A binder for this site on an ABM domain-containing protein from Bacillales had to reconcile two kinds of chemistry. Exposed aromatic and aliphatic side chains needed shelter from water, while the charged residues around them needed either solvent or a suitable partner. All structures and binding effects described here were obtained by computation, and none was measured.

Target sequence: MFVITNTLKVEKGNEEKVLARFERLGGIEETPGFILLNVLKTRGTKEYDEFTIFSKWESKEAHDQWTKTESFRQSHRGERSEYVLDFGIAFYDVVAEKAGTGKSPQDAI

Starting design, a 74-residue minibinder: MKIKEIEILYNDPNTKVYRVEFDNGRKLTIILFYFPDKVYALLFDKEKGQLEFKELSSKSREVLEKAAEEFLNR

Here is the predicted structure of the unmutated complex.
């Protein structure tokens, strides 16, 4: 499995613009080999907001094929932002995983 | 504007990530996405706070790839 993170530090007040970029990824969930995507907001930041777009794929090849689609280009078409304080991208092989079994936390017995 | 310094942060046949400093002090993070017949770039200019996506011209591609190759050969 393959993971990509895109981390954005943005000026306060721009969360809606970040989420609009995420909404432009409509249809990614239908892509062969796509597993999930989360938009993560870092807790406890004070001078900026920070978001990480975490995406998980069955393989690097599945992600690479997605980047060659019109859907990928449309999600980035006309991208021009002037509120981004920092940007990072990182690429990962998943080398270990534990998945939940769907059990509820025990709270009373 | 000419490339003063280039750093390769990530490199595979489909995707390359560079940090580039130009001789006028401008710095960009550049992500290249390789298609069979064209290359797209995601460009981040930290000083301007600007993130932009566009198709990379053949000339710009040659300049970047030559600079990256020279960096690897130092």
């Amino acid at each position: 499995m393959f993971v990509i993170t895109n981390t954005l530090k943005v000026e306060k007040g721009n969360e809606e613009k970040v989420l609009a970029r995420f909404e432009r990824l409509g249809g990614i969930e239908e892509t062969p080999g796509f597993i999930l995507l989360n938009v993560l907001k870092t807790r406890g930041t004070k001078e900026y907001d920070e978001f990480t777009i975490f995406s998980k794929w069955e393989s690097k090849e599945a992600h690479d094929q997605w980047t060659k689609t019109e859907s990928f280009r449309q999600s980035h078409r006309g991208e021009r932002s002037e509120y981004v304080l920092d940007f990072g991208i990182a690429f990962y092989d998943v080398v270990a995983e534990k998945a939940g079994t769907g059990k509820s936390p025990q709270d009373a017995i | 504007m000419k490339i003063k310094e280039i750093e390769i942060l990530y490199n595979d046949p489909n995707t390359k990530v560079y940090r580039v400093e130009f001789d006028n002090g401008r710095k960009l993070t550049i992500i290249l996405f390789y298609f069979p017949d064209k290359v797209y770039a995601l460009l981040f200019d930290k000083e301007k706070g600007q993130l932009e996506f566009k198709e990379l011209s053949s000339k710009s591609r040659e300049v970047l790839e030559k600079a990256a190759e020279e960096f690897l050969n130092r």

The binder presented a β-sheet to the target's strand residues F87, I89 and F91 and to its helical surface from K60 to H76. The binder's fifth strand also made backbone hydrogen bonds with the target loop from E79 to V84. Every substitution was made in the binder, starting from the running best, which changed only where stated.

## Trial 1: Strands 1, 3 and 5

Summary for Y10L, I31E and Q50E: a predicted setback. L10 still lay against target F91, and E50 formed a salt bridge with target R80, though near the like-charged E82. E31 lost most of isoleucine's contact with target F87 and I89, and binder V17 also lost its packing. A carboxylate probably suited this nonpolar patch poorly.

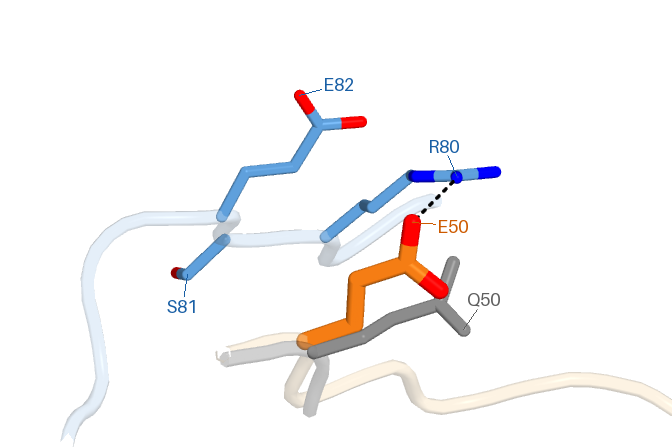
Q50E near target R80, S81 and E82, with the old side chain gray, the new one orange and target residues blue. Only one of the repeated predictions is pictured each time, with dashes for its possible hydrogen bonds; some don't hold up in repeat predictions, and the text doesn't count them.

## Trial 2: Strands 1, 3 and 4

Owing to D12N, F33L, L42I and F44A, the modelled complex weakened greatly, and no reliable binding arrangement emerged. The substitutions removed the charge facing target K60 and the rings against target F72 and F87, but their individual costs could not be separated.

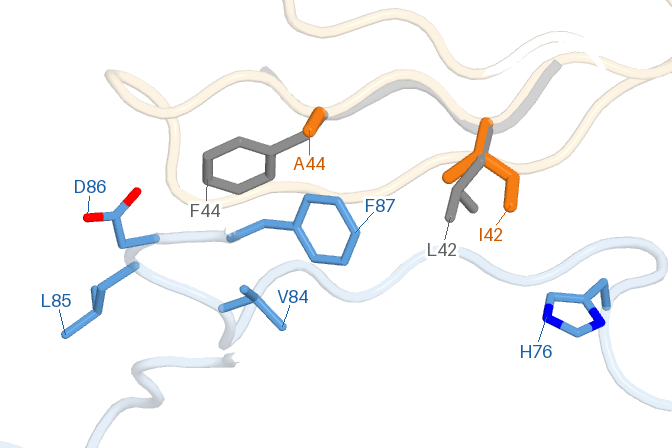
F44A and L42I beside target V84, D86 and F87.

## Trial 3: Neighbours on strand 5

Predicted affinity following Q50Y and L51T decreased relative to the running best. Y50 added contact with target E82, but T51 lost leucine's packing against target F87 and its backbone hydrogen bond to S81. The short, polar threonine was probably less able to anchor this strand.

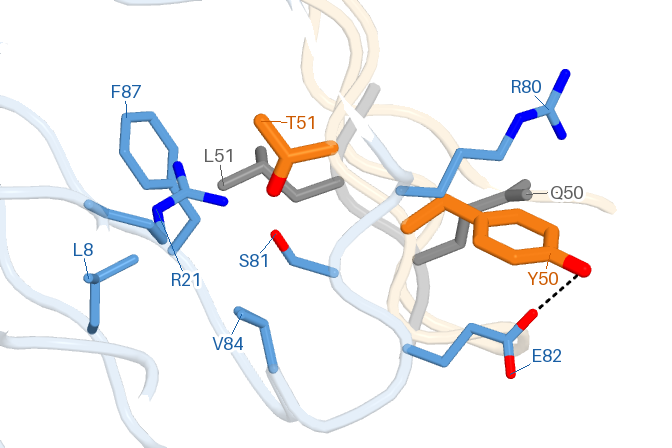
L51T and Q50Y among target R80, S81, E82 and F87.

## Trial 4: Across the sheet

Here Y10W, D12E, K46R and F53M sharply lowered predicted binding. The original residues had engaged target F91, K60, D86 and the F72/H76 pair, respectively. Although charge or nonpolar character was conserved throughout, the variant could not be placed with confidence, so no contacts were available to explain the loss.

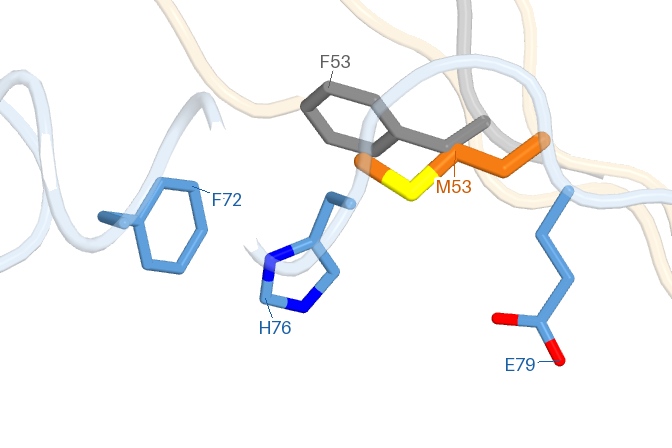
F53M beside target F72, H76 and E79.

## Trial 5: Positions 14, 31 and 33

Summary for N14H, I31F and F33S: a large predicted setback. F31 kept contact with target F87 and I89, but H14 lacked asparagine's hydrogen bonds to target D64 and T67. S33 no longer reached target T67 or F72. Both the polar and the aromatic hold on the helical surface had apparently loosened.

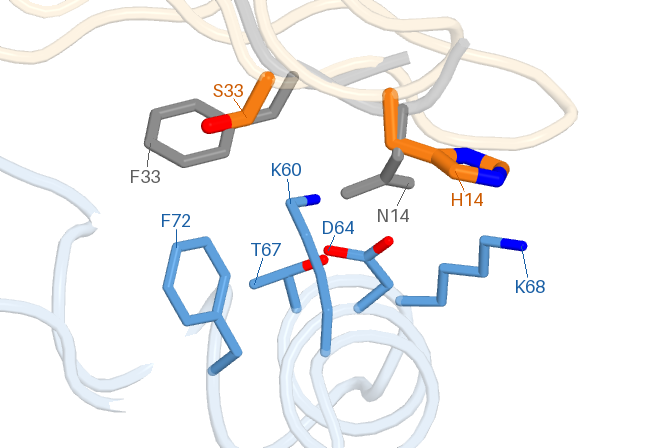
N14H and F33S facing target D64, T67 and F72.

## Trial 6: Strands 2, 3 and 5

Owing to V17T, F33W, L51E and F53W, the predicted complex weakened markedly. Both tryptophans retained their aromatic partners, but T17 lost most of valine's contact with target I89 and F91. E51 exchanged packing on target F87 for a salt bridge with R21, and backbone hydrogen bonds along strand 5 disappeared. The new ion pair seemed poor compensation.

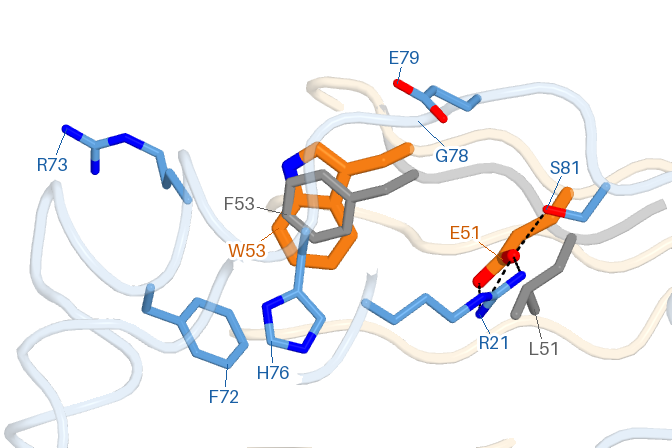
L51E and F53W near target R21, F72, H76 and S81.

## Trial 7: Positions 10, 33 and 50

Against the running best, computed affinity following Y10R, F33L and Q50T decreased. T50 touched target R80 and E82, but R10 abandoned target F91, and L33 shifted from target T67 and F72 to I89. Binder N14 also lost target D64. Uncovering the two target rings plausibly contributed.

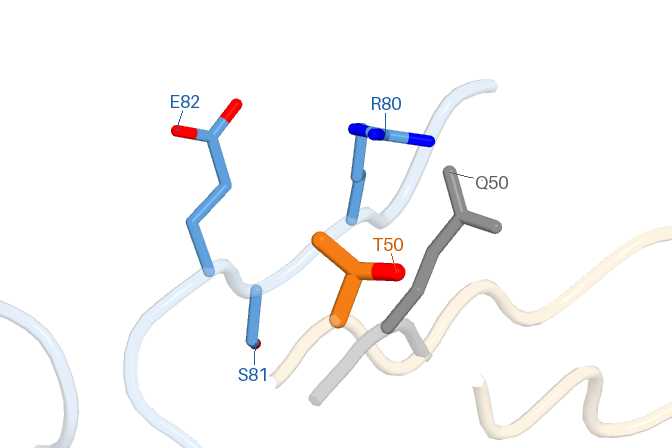
Q50T beside target R80, S81 and E82.

## Trial 8: Positions 14, 33 and 50

Here N14D, F33P and Q50S lowered predicted binding severely, leaving no dependable model of the complex. Proline removed the ring against target F72 and, lacking an amide hydrogen, may have disturbed strand 3. Aspartate also put negative charge where asparagine had bonded to target D64.

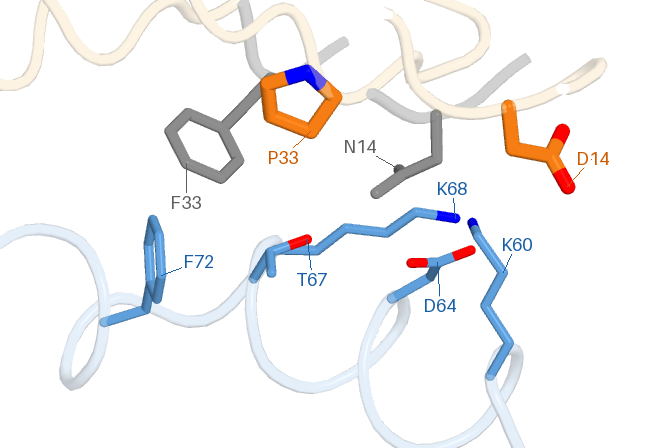
N14D and F33P near target D64, T67 and F72.

## Trial 9: Strands 2, 3 and 5

Summary for T15I, I31T, F35Y and E55P: a predicted improvement, and all four were carried forward. I15 offered target F91 a wholly nonpolar side chain. Y35 kept its packing on target K68 and R73 and added a hydrogen bond to the T67 backbone, while binder N14 switched its bond from T67 to K68. Any of these might have helped. T31 only grazed target I89, suggesting that close packing there was dispensable, and position 55 made no lasting contact.

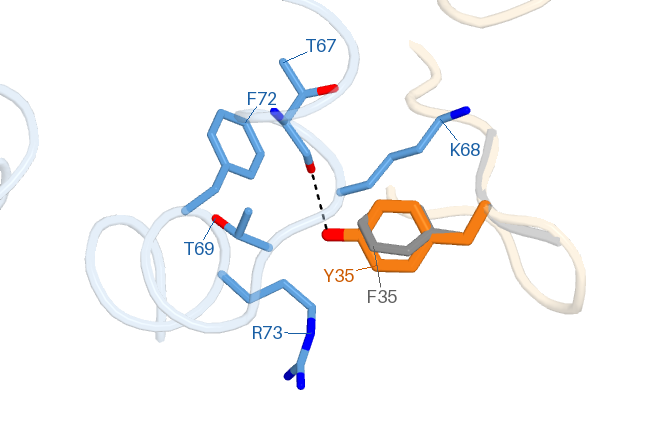
F35Y against target T67, K68 and R73.

## Trial 10: Two loops and strand 5

Owing to N14D, K46I and L51M, the modelled complex weakened. D14 gained salt bridges with target K60 and K68 but sat close to the acidic D64. I46 forfeited the salt bridge with target D86. M51 still covered target F87, yet backbone bonds to target S81 and V84 were lost, which may have outweighed the new ion pairs.

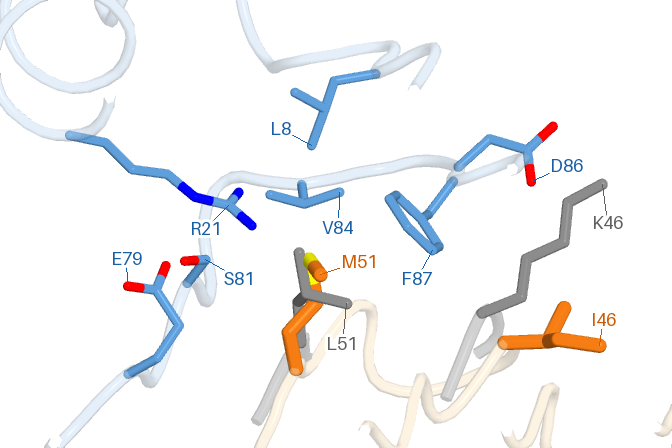
L51M and K46I near target S81, V84, D86 and F87.

## Trial 11: Positions 15, 35, 40 and 50

Predicted affinity following I15T, Y35F, Y40D and Q50S fell below that of the running best. The two reversions kept contact with target F91 and K68, but F35 could not bond to the target T67 backbone. Neither F35 nor D40 engaged target R73, and binder N14 lost its hydrogen bonds. These losses probably mattered more than new contacts from T15 to target K60 and S50 to target E82.

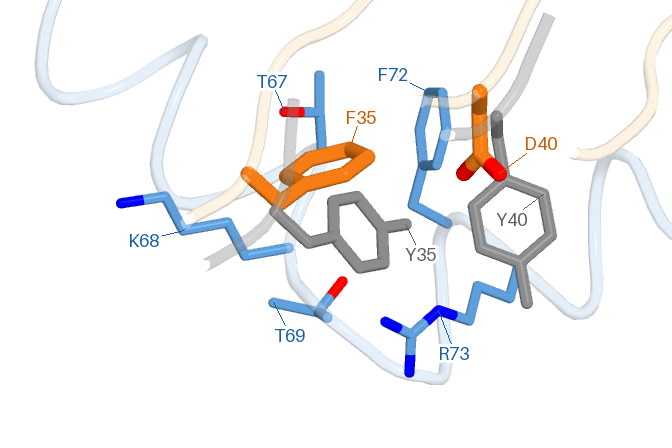
Y35F and Y40D near target T67, K68 and R73.

## Trial 12: Two phenylalanines

Here F33Y and F71V raised predicted binding, and both entered the running best. Y33 preserved the aromatic packing on target T67 and F72, while position 71, in the binder's helix, made no steady contact before or after. The contacts therefore did not explain the gain or assign it to either substitution.

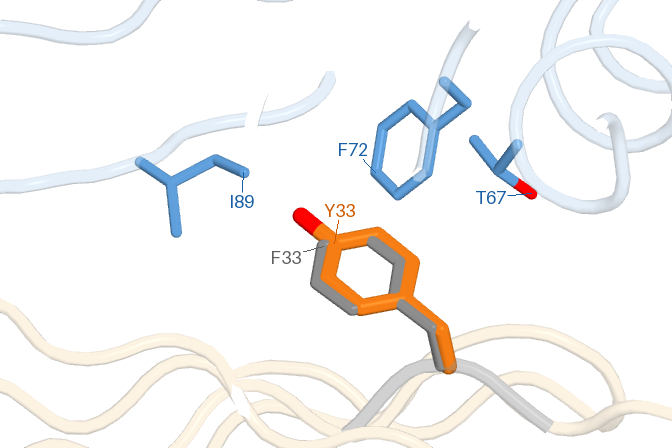
F33Y beside target T67, F72 and I89.

## Trial 13: Positions 8 and 50

Summary for I8V and Q50S: a neutral change in predicted binding, and neither was retained. Binder position 8 stayed clear of the target, and S50, like glutamine, only brushed the target loop. The salt bridge from binder K46 to target D86 vanished without evident cost, suggesting that it was not essential.

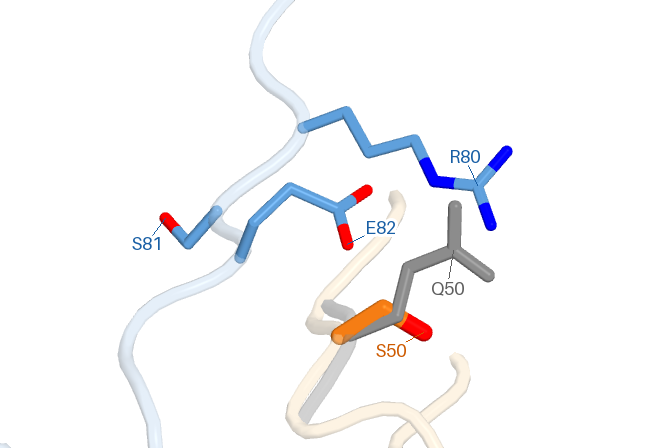
Q50S beside target R80, S81 and E82.

## Trial 14: Strands 3 to 5

Owing to T31S, F44D, K46M and F53R, the predicted complex weakened drastically and had no trustworthy geometry. Charges had replaced two rings, one against target V84, D86 and F87, the other against target F72 and H76. Lost nonpolar burial was a likely cause, perhaps aggravated by repulsion between binder D44 and target D86.

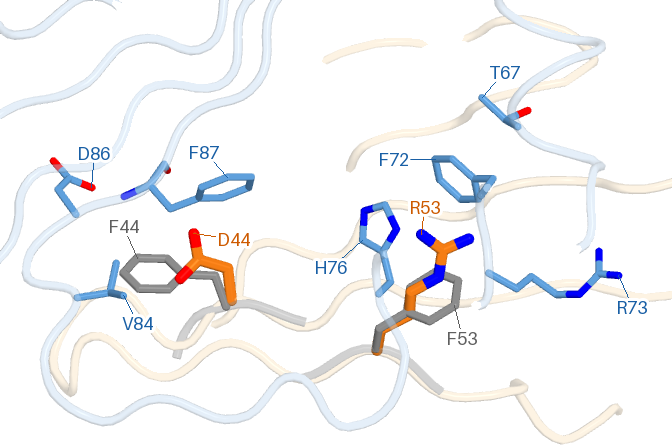
F44D and F53R, laid onto the earlier design's pose, near target F72, H76, D86 and F87.

## Trial 15: Positions 14 and 50

Relative to the running best, expected affinity following N14W and Q50S decreased. W14 rested against target D64 and K68 but made neither of asparagine's hydrogen bonds to them. Because Q50S had been part of a neutral trial, these missing bonds were the likelier cause.

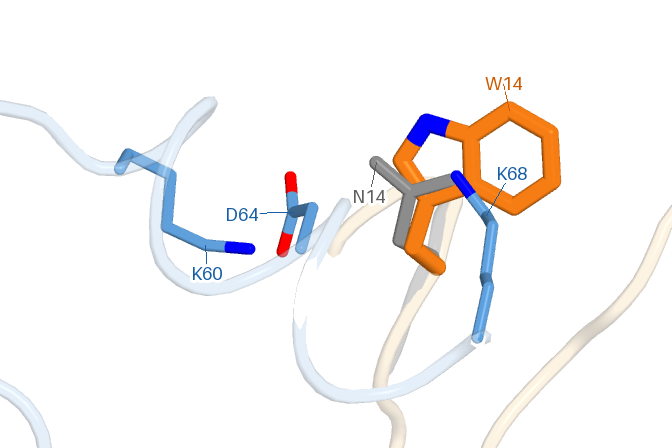
N14W facing target K60, D64 and K68.

## Trial 16: Two charged positions

Here D12R and K48H greatly lowered predicted binding. Position 48 hardly touched target E82 in either form. R12, however, replaced a salt bridge to target K60 with a meeting of positive charges, and binder N14 lost its bond to target K68. The charge reversal was the probable cause.

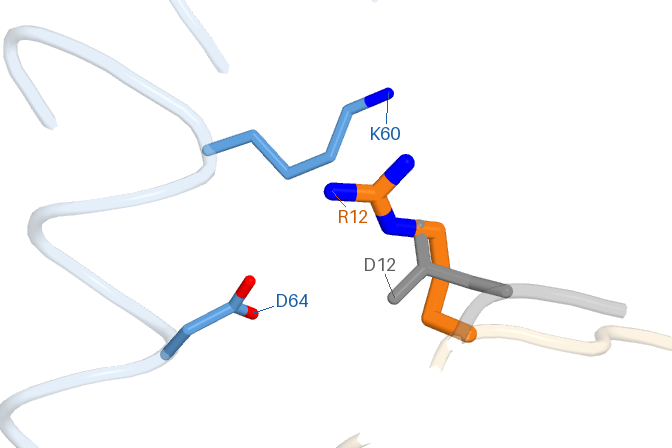
D12R near target K60 and D64.

## Trial 17: Positions 14, 34, 46 and 51

Summary for N14D, Y34P, K46R and L51S: a large predicted setback. D14 paired with target K60 but lost the hydrogen bonds to D64 and K68, and R46 lacked the salt bridge to target D86. Both S51 and binder L42 lost target F87, and binder G49 shifted its backbone pairing from target V84 to S81. The sheet appeared to have slipped, possibly also distorted by P34.

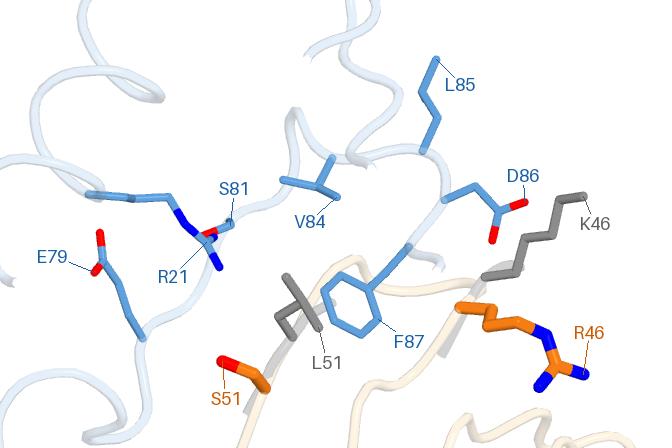
L51S and K46R near target S81, V84, D86 and F87.

## Trial 18: Strands 3, 4 and 5

Owing to Y34E, L42M and E52M, the computed complex weakened. Position 34 remained marginal, M42 kept contact with target F87, and M52 gained packing on target R80. Binder N14 moved a hydrogen bond from target K68 to T67. These modest changes offered no clear explanation.

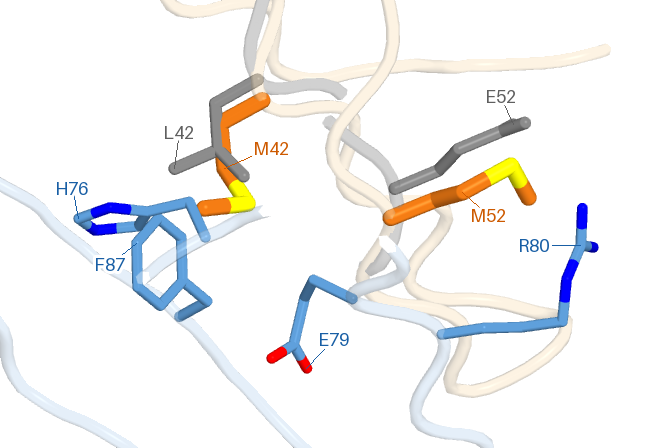
L42M and E52M near target H76, R80 and F87.

## Trial 19: Positions 36, 40 and 50

Predicted affinity following P36E, Y40D and Q50S rose above that of the running best, and all three were kept. E36 made no steady contact and S50 remained peripheral, but D40 added a salt bridge to the packing that tyrosine had made on target R73. Binder E52 also engaged target R80, while Y35 lost its contacts with target T67. The ion pair plausibly helped, but it had not formed in trial 11, so it seemed to depend on the surrounding residues.

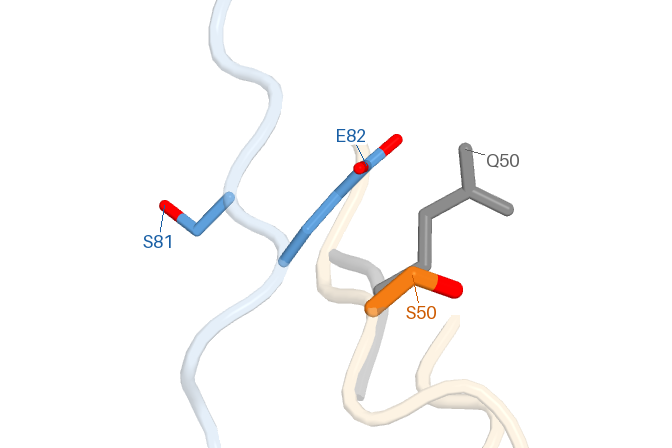
Q50S beside target S81 and E82.

## What the target favored

The best design overall came from trial 19. It carried T15I, I31T, F33Y, F35Y, P36E, Y40D, Q50S, E55P and F71V, and was predicted to bind far better than the start, with a confidently modelled interface.

Final design: MKIKEIEILYNDPNIKVYRVEFDNGRKLTITLYYYEDKVDALLFDKEKGSLEFKPLSSKSREVLEKAAEEVLNR

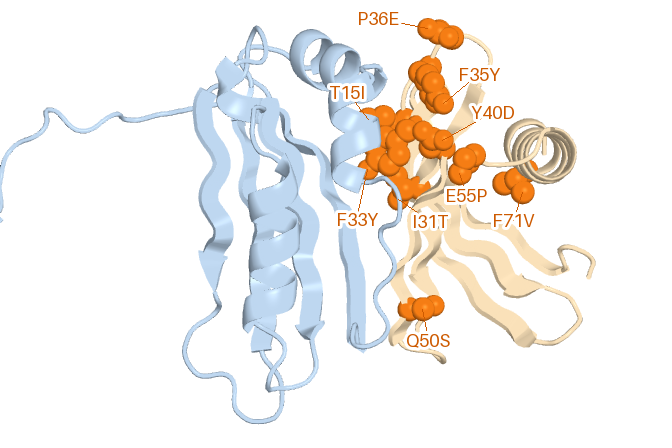
The final complex, with the target pale blue, the binder pale orange and side chains that differ from the start as orange spheres.

Since substitutions were always combined, preferences at single positions remained inferences. The predictions favored nonpolar cover for the target's strand, with binder Y10, I15 and V17 on F91 (V17 also on I89) and binder L42, F44 and L51 on F87. They favored aromatic rings at binder positions 33 and 53 against target F72, and at 35 against target K68 and R73, though not the larger tryptophans tried at 33 and 53. Backbone pairing from binder G49, L51 and F53 secured the target loop.

Around this core, the predictions favored binder D12 opposite target K60, a neutral N14 bonding to target D64 and K68, and carboxylates at 40 and 52 facing target R73 and R80. Position 50 tolerated serine, and the salt bridge from position 46 appeared optional. The changes to avoid, on these predictions, were positive charge at 12, proline in strand 3, small or charged replacements for the core aromatics or L51, and new salt bridges made at the expense of nonpolar packing or backbone hydrogen bonds.